The target is a DUF4367 domain-containing protein from Escherichia coli. Its binding site combines a mostly hydrophobic patch on neighboring strands, a strand edge open to backbone hydrogen bonds, and several acidic loops.

Target sequence: MQPAPGSFARNLIYSTKPRCILPAPDGGVEKLSKPNLHGVIKKVDLNTNEAEIKIKEGGAVSFIFNEETLYFTVFGGDFIMDDLKIVKNTEAWVWYKNCDSKNKKVAVELLQIYELHQ

The binder is a nanobody (VHH) of 119 residues, starting from this sequence: EVQLVESGGGVVQPGGSLRLSCAASGFTVKSLSMYWYRQAAGIERELIASIRGNGRINYVDSVKGRFTISRDNSENTMYLQMNSLRAEDTGLYYCAAIEFLGGDFYRYWGQGTLVTVSS

Predicted complex (target, then binder):
């Protein structure tokens, strides 16, 4: 059974199902070209390590970030978890870490944001 | 294309030290974000330390105060100084790097270097 097509338009950057990032072979390379989630970050809670992203369908999706999450801007700059304290109302793209989590909040492998407010 | 070569793994007693190296080549960006991961048997690779393209450094809690990441400014060699080693630090240690090219992220891996902490 093929996955649902047509779902890869701009709305389809958003997904409620986790996608696995396949393990790279030793000495190999992975391509992370298709984010699982795309929207605008509305909330960041550094006490719980959770963030909320608003999607175009009007819903909100929560995700978990931590020290293992990879953080980048669209301009090629990277940043660290603590910098999220100044992030608000910015466009973001999220790559999920795990496929099989029982947890409703999805752990994030890579978070890209448009820009930091500085 | 990016190539990463780790070295410096070996067998060491608890409380001992090792210094790992990762030589990076073949990248087009000036300042590469580089990462150390480790993998114990039966566990997924976990990120333990990073040095970002802007020079910022981060560690996970389990290695803070014991491990130090650094980078040679004139060459793209990253180091991991591991002190006060424990049995739970045993595993394969991988260097990784990330490039953002043509709208896509690419993560490159080295071959890994084995660290064994045992009496």
């Amino acid at each position: 059974m093929q996955p649902a097509p047509g779902s890869f338009a701009r709305n389809l950057i958003y997904s409620t199902k986790p996608r696995c990032i396949l393990p790279a072979p030793d000495g190999g390379v992975e391509k992370l070209s298709k984010p699982n989630l795309h929207g605008v970050i509305k909330k960041v809670d550094l006490n719980t390590n959770e963030a909320e992203i608003k999607i175009k369908e009007g819903g909100a999706v929560s995700f978990i970030f931590n020290e293992e999450t990879l953080y980048f801007t669209v301009f090629g700059g990277d940043f660290i978890m603590d910098d999220l304290k100044i992030v608000k109302n910015t466009e973001a793209w999220v790559w999920y870490k795990n496929c099989d989590s029982k947890n409703k909040k999805v752990a994030v492998e890579l978070l890209q944001i448009y820009e930091l407010h500085q | 294309e990016v190539q990463l070569v780790e070295s410096g793994g070996g067998v060491v007693q608890p409380g001992g030290s090792l210094r790992l190296s990762c030589a990076a080549s073949g990248f087009t960006v000036k300042s590469l974000s580089m990462y150390w991961y480790r993998q114990a048997a039966g566990i997924e690779r976990e990120l333990i330390a990073s040095i970002r393209g802007n020079g910022r450094i981060n560690y996970v809690d389990s290695v803070k105060g014991r491990f130090t990441i650094s980078r040679d400014n004139s060459e793209n060699t990253m180091y991991l100084q591991m002190n006060s080693l424990r049995a739970e630090d045993t595993g394969l240690y991988y260097c990784a790097a990330i490039e953002f090219l043509g709208g896509d992220f690419y993560r490159y891996w080295g071959q890994g270097t084995l660290v064994t902490v045992s009496s």

Every structure and outcome here comes from prediction, and none from measurement. Residues are numbered sequentially along each chain, without an antibody numbering scheme. Each round makes one or more replacements in the reference, the best design so far, and is judged against it.

## Round 1: R52->I

Binder R52, in CDR2, rests against target D78. What happens when R52->I puts a branched hydrocarbon in place of a positive charge beside this acidic loop?

Result: The replacement is predicted to boost binding and enters the reference. I52 keeps the contact with target D78 and adds F79, while binder R45 now meets target A24. The arginine forms no salt bridge here, so nonpolar packing may be a better use of the position.

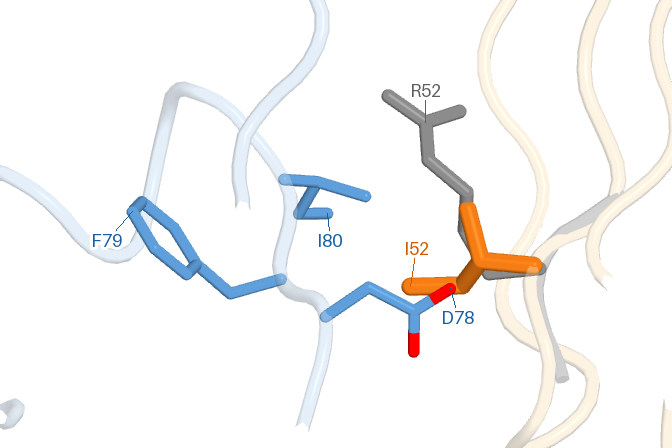
R52->I near target D78, F79 and I80, with the old binder laid onto the new pose, the old side chain gray, the new one orange and target residues blue. Throughout, dashed lines are the polar contacts of just the one model drawn; the text follows the consensus of the predictions, so the two can differ.

## Round 2: I52->Y / Y106->F

Binder I52 touches target D78 and F79, and Y106 in CDR3 lies against target V29 and K31. How does I52->Y / Y106->F fare, adding a ring at one site and removing a hydroxyl at the other?

Result: The pair is computed to be unfavorable, and the reference stands. F106 keeps both neighbors, Y52 trades target F79 for I80, and binder I98 loses target L70. The bulkier residue at 52 may disturb the fit, though neither replacement is tested alone.

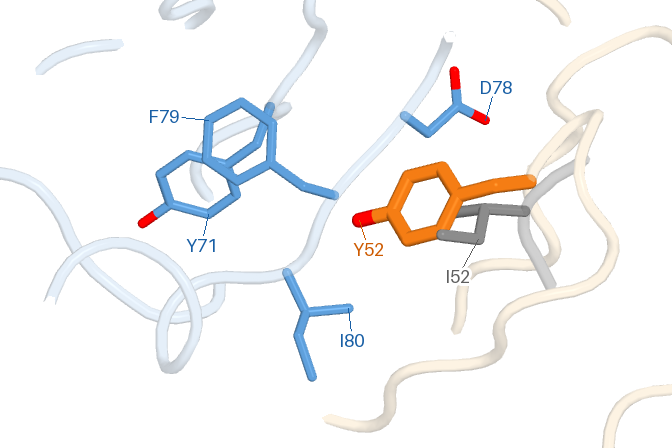
I52->Y beside target Y71, D78, F79 and I80.

## Round 3: Y108->V

At the end of CDR3, binder Y108 leans on target V29. What does Y108->V, a shorter but hydrophobic side chain, do there?

Result: It is predicted to be very harmful and is dropped. The binder can no longer be placed reliably, so there are no new contacts to read. Valine probably lacks the reach and broad face needed to cover target V29.

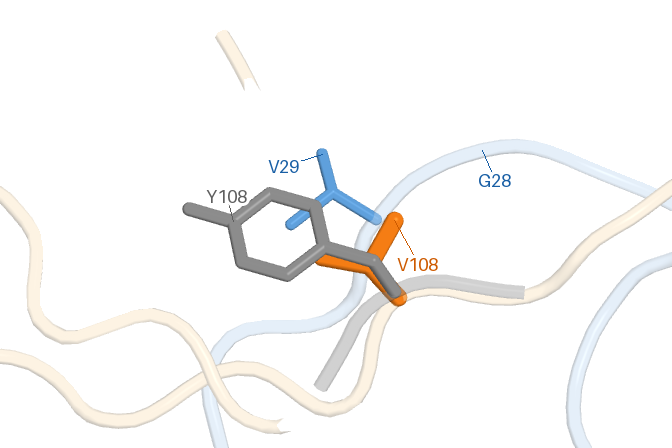
Y108->V laid onto the earlier pose, near target G28 and V29.

## Round 4: F105->Y

Binder F105, in CDR3, sits among target L32, F72, W95, L110 and Q112, and its backbone hydrogen-bonds to that of L32. How much does the single hydroxyl added by F105->Y matter?

Result: Predicted binding diminishes sharply, with no dependable model of the complex, so F105 stays. A likely reason is that this largely nonpolar pocket offers a hydroxyl little room and little compensation for leaving water.

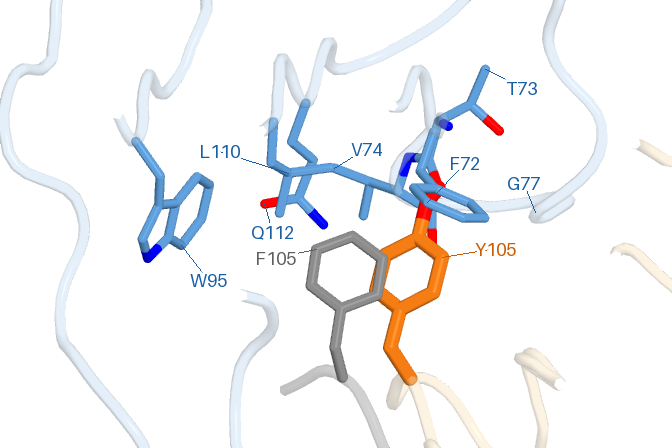
F105->Y among target residues including F72, W95, L110 and Q112.

## Round 5: Y106->N

The ring of binder Y106 lies across target V29 and K31. What follows when Y106->N substitutes a small polar amide?

Result: This is computed to be strongly unfavorable and is set aside, the binding arrangement having become uncertain. A ring can cover both a valine and the hydrocarbon stem of a lysine, which asparagine presumably cannot.

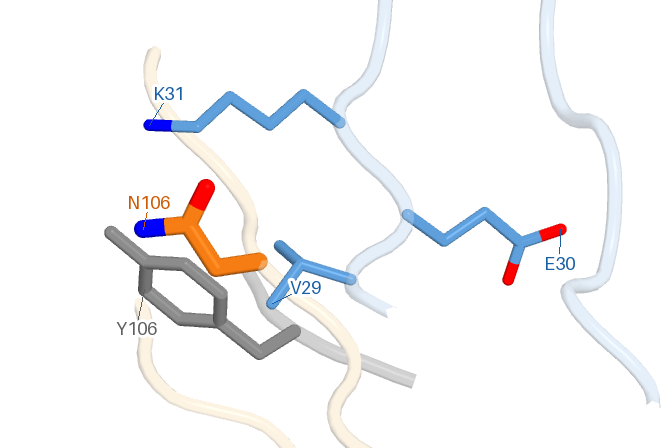
Y106->N alongside target V29, E30 and K31.

## Round 6: S33->T

In CDR1, binder S33 hydrogen-bonds to target D78. Does it matter if S33->T keeps the hydroxyl and adds a methyl group?

Result: The replacement is predicted to be harmless but no advance, so the reference keeps serine. T33 retains the bond and also presses against target D78, and binder I52 reaches target I80. In the framework, however, R45 loses target A24 and its salt bridge to D26, and binder Y94 stops packing against D26. These gains and losses may cancel.

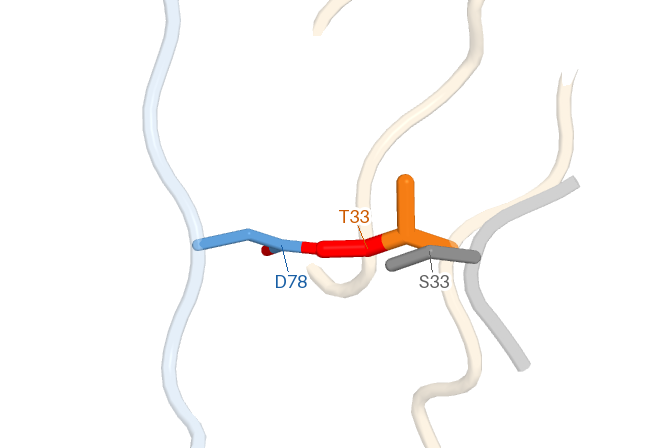
S33->T next to target D78.

## Round 7: I98->Y

Binder I98, in CDR3, meets the hydrophobic target pair L70 and F72. How does this patch receive the larger aromatic side chain of I98->Y?

Result: The change is predicted to diminish binding greatly, and I98 is retained. No convincing complex emerges. The space may suit a compact aliphatic group better than a long, rigid ring with a polar tip.

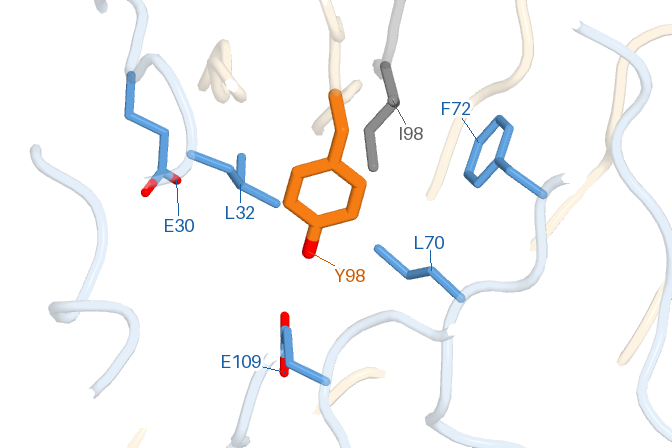
I98->Y laid onto the earlier pose, with target E30, L32, L70, F72 and E109.

## Round 8: I52->W / F100->S

Binder I52 contacts target D78 and F79, while F100 in CDR3 only grazes target T73, V74, G76 and Q112. What comes of enlarging one and shrinking the other with I52->W / F100->S?

Result: Together they are predicted to be very harmful, leaving the binder without a clear placement, and neither is kept. Tryptophan may crowd the target loop, or F100 may help shape CDR3 despite its light contacts. This round cannot separate the two.

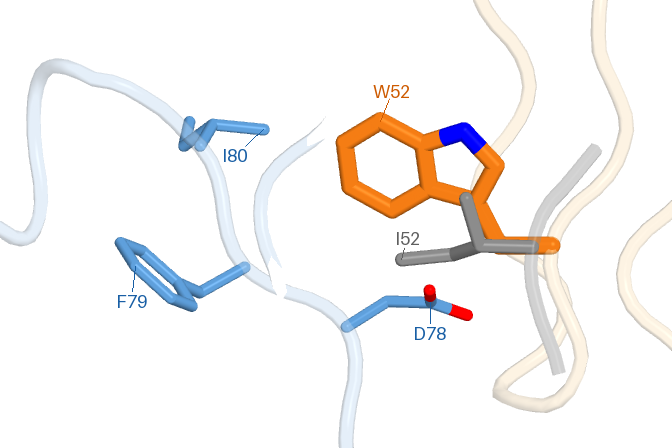
I52->W near target D78, F79 and I80.

## Round 9: Y59->H / Y108->N

Binder Y59, in CDR2, just brushes target E67, and binder Y108 covers target V29. What is the effect of exchanging both tyrosines through Y59->H / Y108->N?

Result: The combination is computed to be highly unfavorable and is discarded, with no trustworthy structure to inspect. Given round 3, loss of the ring at 108 is the likelier cause, although H59 may contribute.

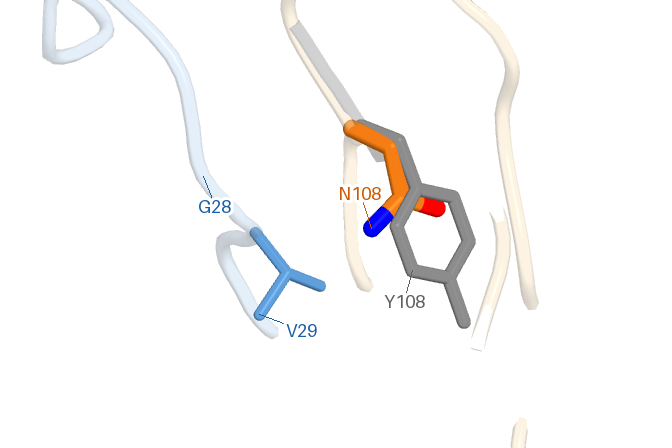
Y108->N laid onto the earlier pose, beside target G28 and V29.

## Round 10: F105->Y / Y106->W

Binder F105 occupies the pocket around target W95 and L110, and its neighbor Y106 spans target V29 and K31. How does the all-aromatic combination F105->Y / Y106->W perform?

Result: It is predicted to diminish binding steeply, and the reference is unchanged. The model settles on no reliable orientation. Since F105->Y does the same alone, it may account for the loss. We learn only that W106 does not rescue it.

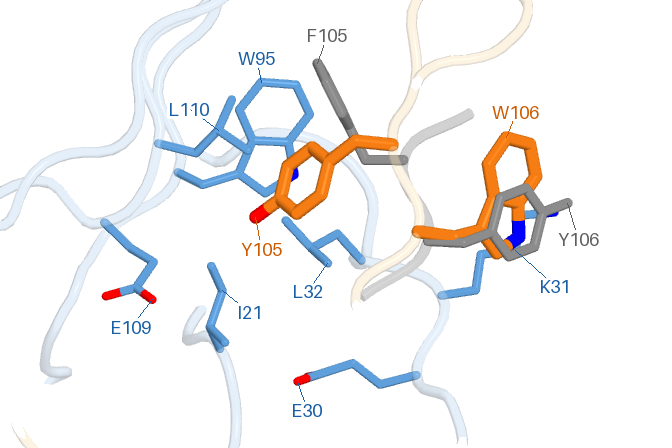
F105->Y / Y106->W laid onto the earlier pose, with target residues including K31, L32, W95 and L110.

## Round 11: F105->V

Consider again binder F105, surrounded by target L32, F72, W95, L110 and Q112. What if F105->V makes it smaller while keeping it nonpolar?

Result: Valine is computed to be very unfavorable and is not adopted. Its contacts cannot be assigned with confidence, but so short a side chain would probably leave much of the pocket empty.

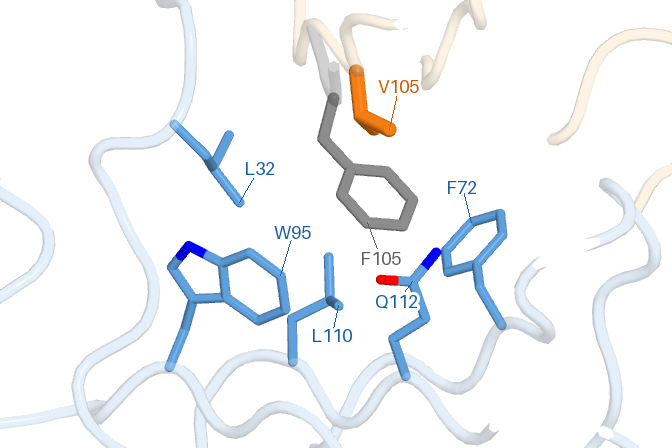
F105->V laid onto the earlier pose, among target L32, F72, W95, L110 and Q112.

## Round 12: I52->K / R107->K

Binder I52 touches target D78 and F79. In CDR3, R107 lies against target E30, pairs with its backbone, and forms salt bridges to both E30 and E109. How do the two lysines of I52->K / R107->K suit these acidic surroundings?

Result: The pair is predicted to be harmful and is not carried forward. K52 loses target F79 and makes no salt bridge to D78. K107 keeps only the backbone bond and the bridge to target E109. Binder R45 and Y94 let go of target D26, while binder N58 and Y94 pick up target I80 and P25, respectively. Lost nonpolar packing at 52 would fit round 1, but either lysine could be responsible.

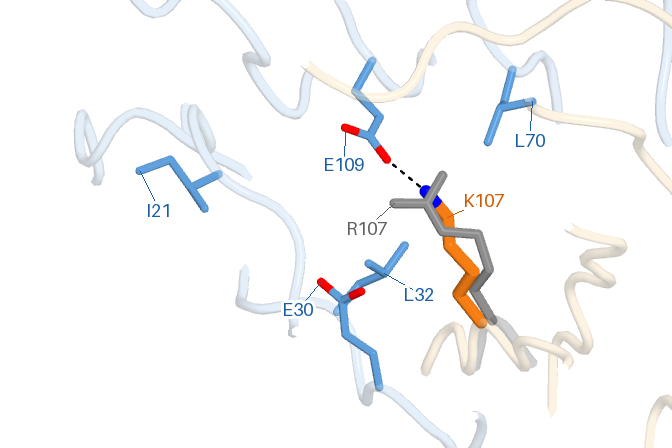
R107->K with target I21, E30, L32, L70 and E109.

## Round 13: F105->L

Binder F105 has two aromatic neighbors in its pocket, target F72 and W95. What happens with F105->L, which keeps much of the hydrophobic bulk without the ring?

Result: Leucine is predicted to be severely harmful and yields no credible complex, so phenylalanine remains. Taken with tyrosine and valine, this suggests that the pocket selects for a flat, nonpolar ring of a particular size.

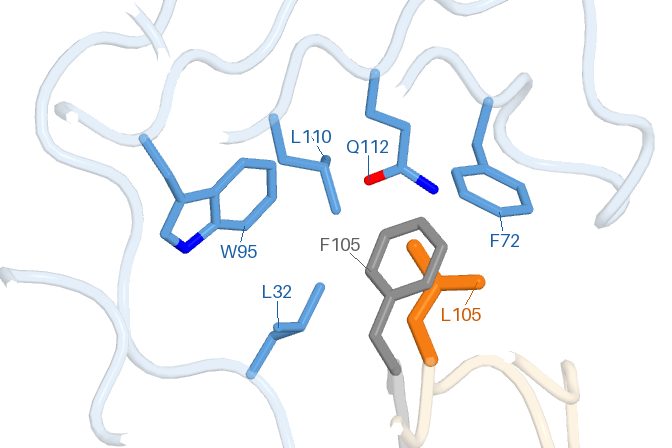
F105->L among target L32, F72, W95, L110 and Q112.

## Round 14: G53->K

Binder G53, in CDR2, hydrogen-bonds to target D78 through its backbone. What does G53->K do by placing a long, charged side chain where there is none?

Result: The replacement is predicted to be helpful and joins the reference. K53 preserves the backbone bond, lies along target D78 and hydrogen-bonds to the backbone of target G76. The binder shifts, bringing its S33 against target F72 and its I52 against target I80, while its Y94 loses a hydrogen bond to target D26. Lysine's reach probably gives a fuller hold on the loop, though the shift may also contribute.

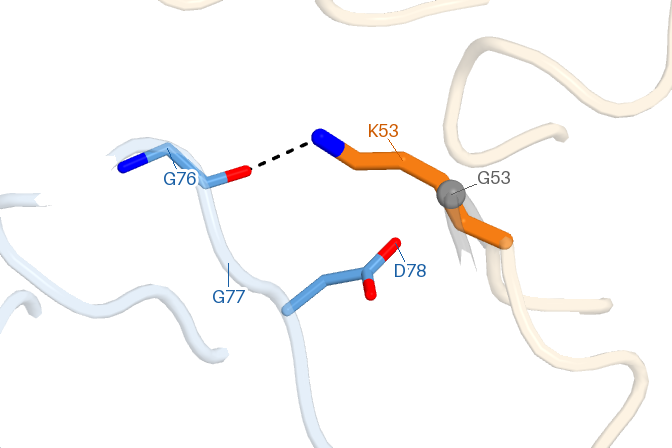
G53->K beside target G76, G77 and D78.

## Round 15: Y35->I / R107->K

Binder Y35, in CDR1, rests on target L70, and binder R107 bridges to target E30 and E109. Where does Y35->I / R107->K leave the design?

Result: The pair is computed to be favorable, and both replacements enter the reference. I35 still meets target L70. K107 keeps the backbone bond to target E30 and the bridge to E109, but gives up the packing and bridge to E30. Binder L47 gains target L70 and binder F100 gains target G76, while binder S33 loses target F72.

The smaller residue at 35 may let the surfaces settle around target L70. Still, neither replacement is isolated, and R107->K also appears in the unfavorable pair of round 12, so its own effect remains open.

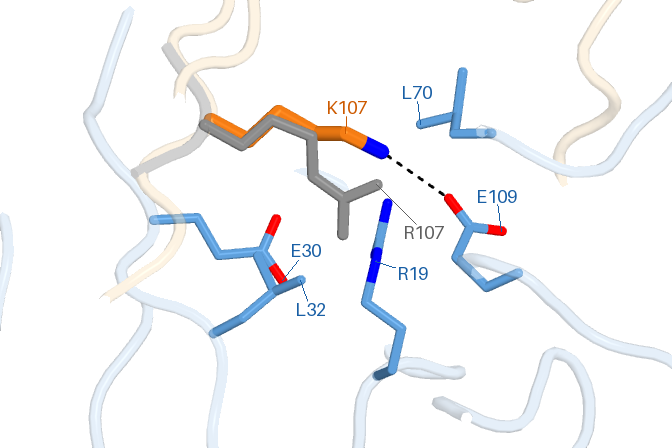
R107->K near target R19, E30, L32, L70 and E109.

## Round 16: K53->N / K107->N

Binder K53 engages target G76 and D78, and binder K107 engages target E30 and E109. What happens when K53->N / K107->N makes both shorter and neutral, yet still able to hydrogen-bond?

Result: This is predicted to diminish binding greatly, so both lysines stay. The asparagines retain only the backbone bonds, to target D78 and E30, and binder L47 loses target L70. Side-chain reach and charge appear to matter, though the share of each position is unknown.

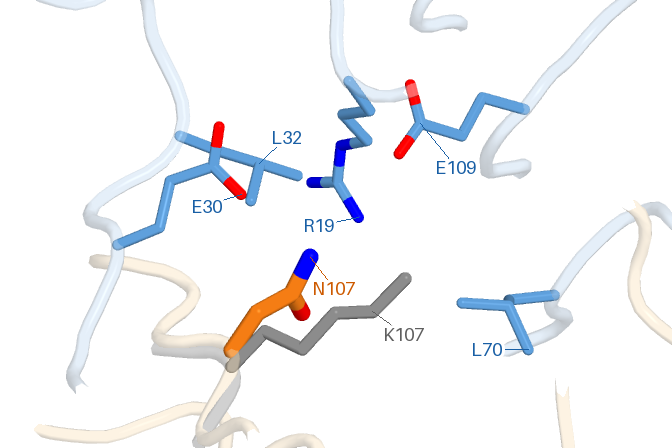
K107->N near target R19, E30, L32, L70 and E109.

## What the target wants

The best design overall carries Y35->I / R52->I / G53->K / R107->K and is computed to be far more favorable than the start.

Its sequence: EVQLVESGGGVVQPGGSLRLSCAASGFTVKSLSMIWYRQAAGIERELIASIIKNGRINYVDSVKGRFTISRDNSENTMYLQMNSLRAEDTGLYYCAAIEFLGGDFYKYWGQGTLVTVSS

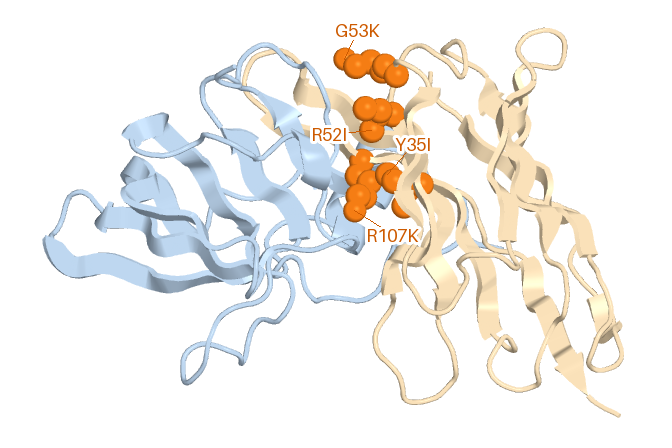
The whole final complex, with the target pale blue, the binder pale orange and the side chains that differ from the start as orange spheres.

The predictions favor a binder that runs CDR3 along the target's strand edge, with backbone bonds from binder positions 105, 107 and 109 to target L32, E30 and G28. They favor phenylalanine at 105 in the hydrophobic pocket, aromatic rings at 106 and 108 over target V29, and a positive side chain at 107 facing target E109. Compact hydrophobic residues at binder 35 and 98 suit target L70. In CDR2, isoleucine at 52 and lysine at 53 suit the target loop from G76 to I80, while serine and threonine serve about equally at CDR1 position 33. The preferences at 35 and 107 rest on paired replacements and are less certain.

The predictions argue against shrinking F105 or adding a hydroxyl to it, removing the rings at 106 or 108, and putting tyrosine at 98. More tentatively, they disfavor large aromatic or positive residues at 52, and short neutral residues in place of the lysines at 53 and 107.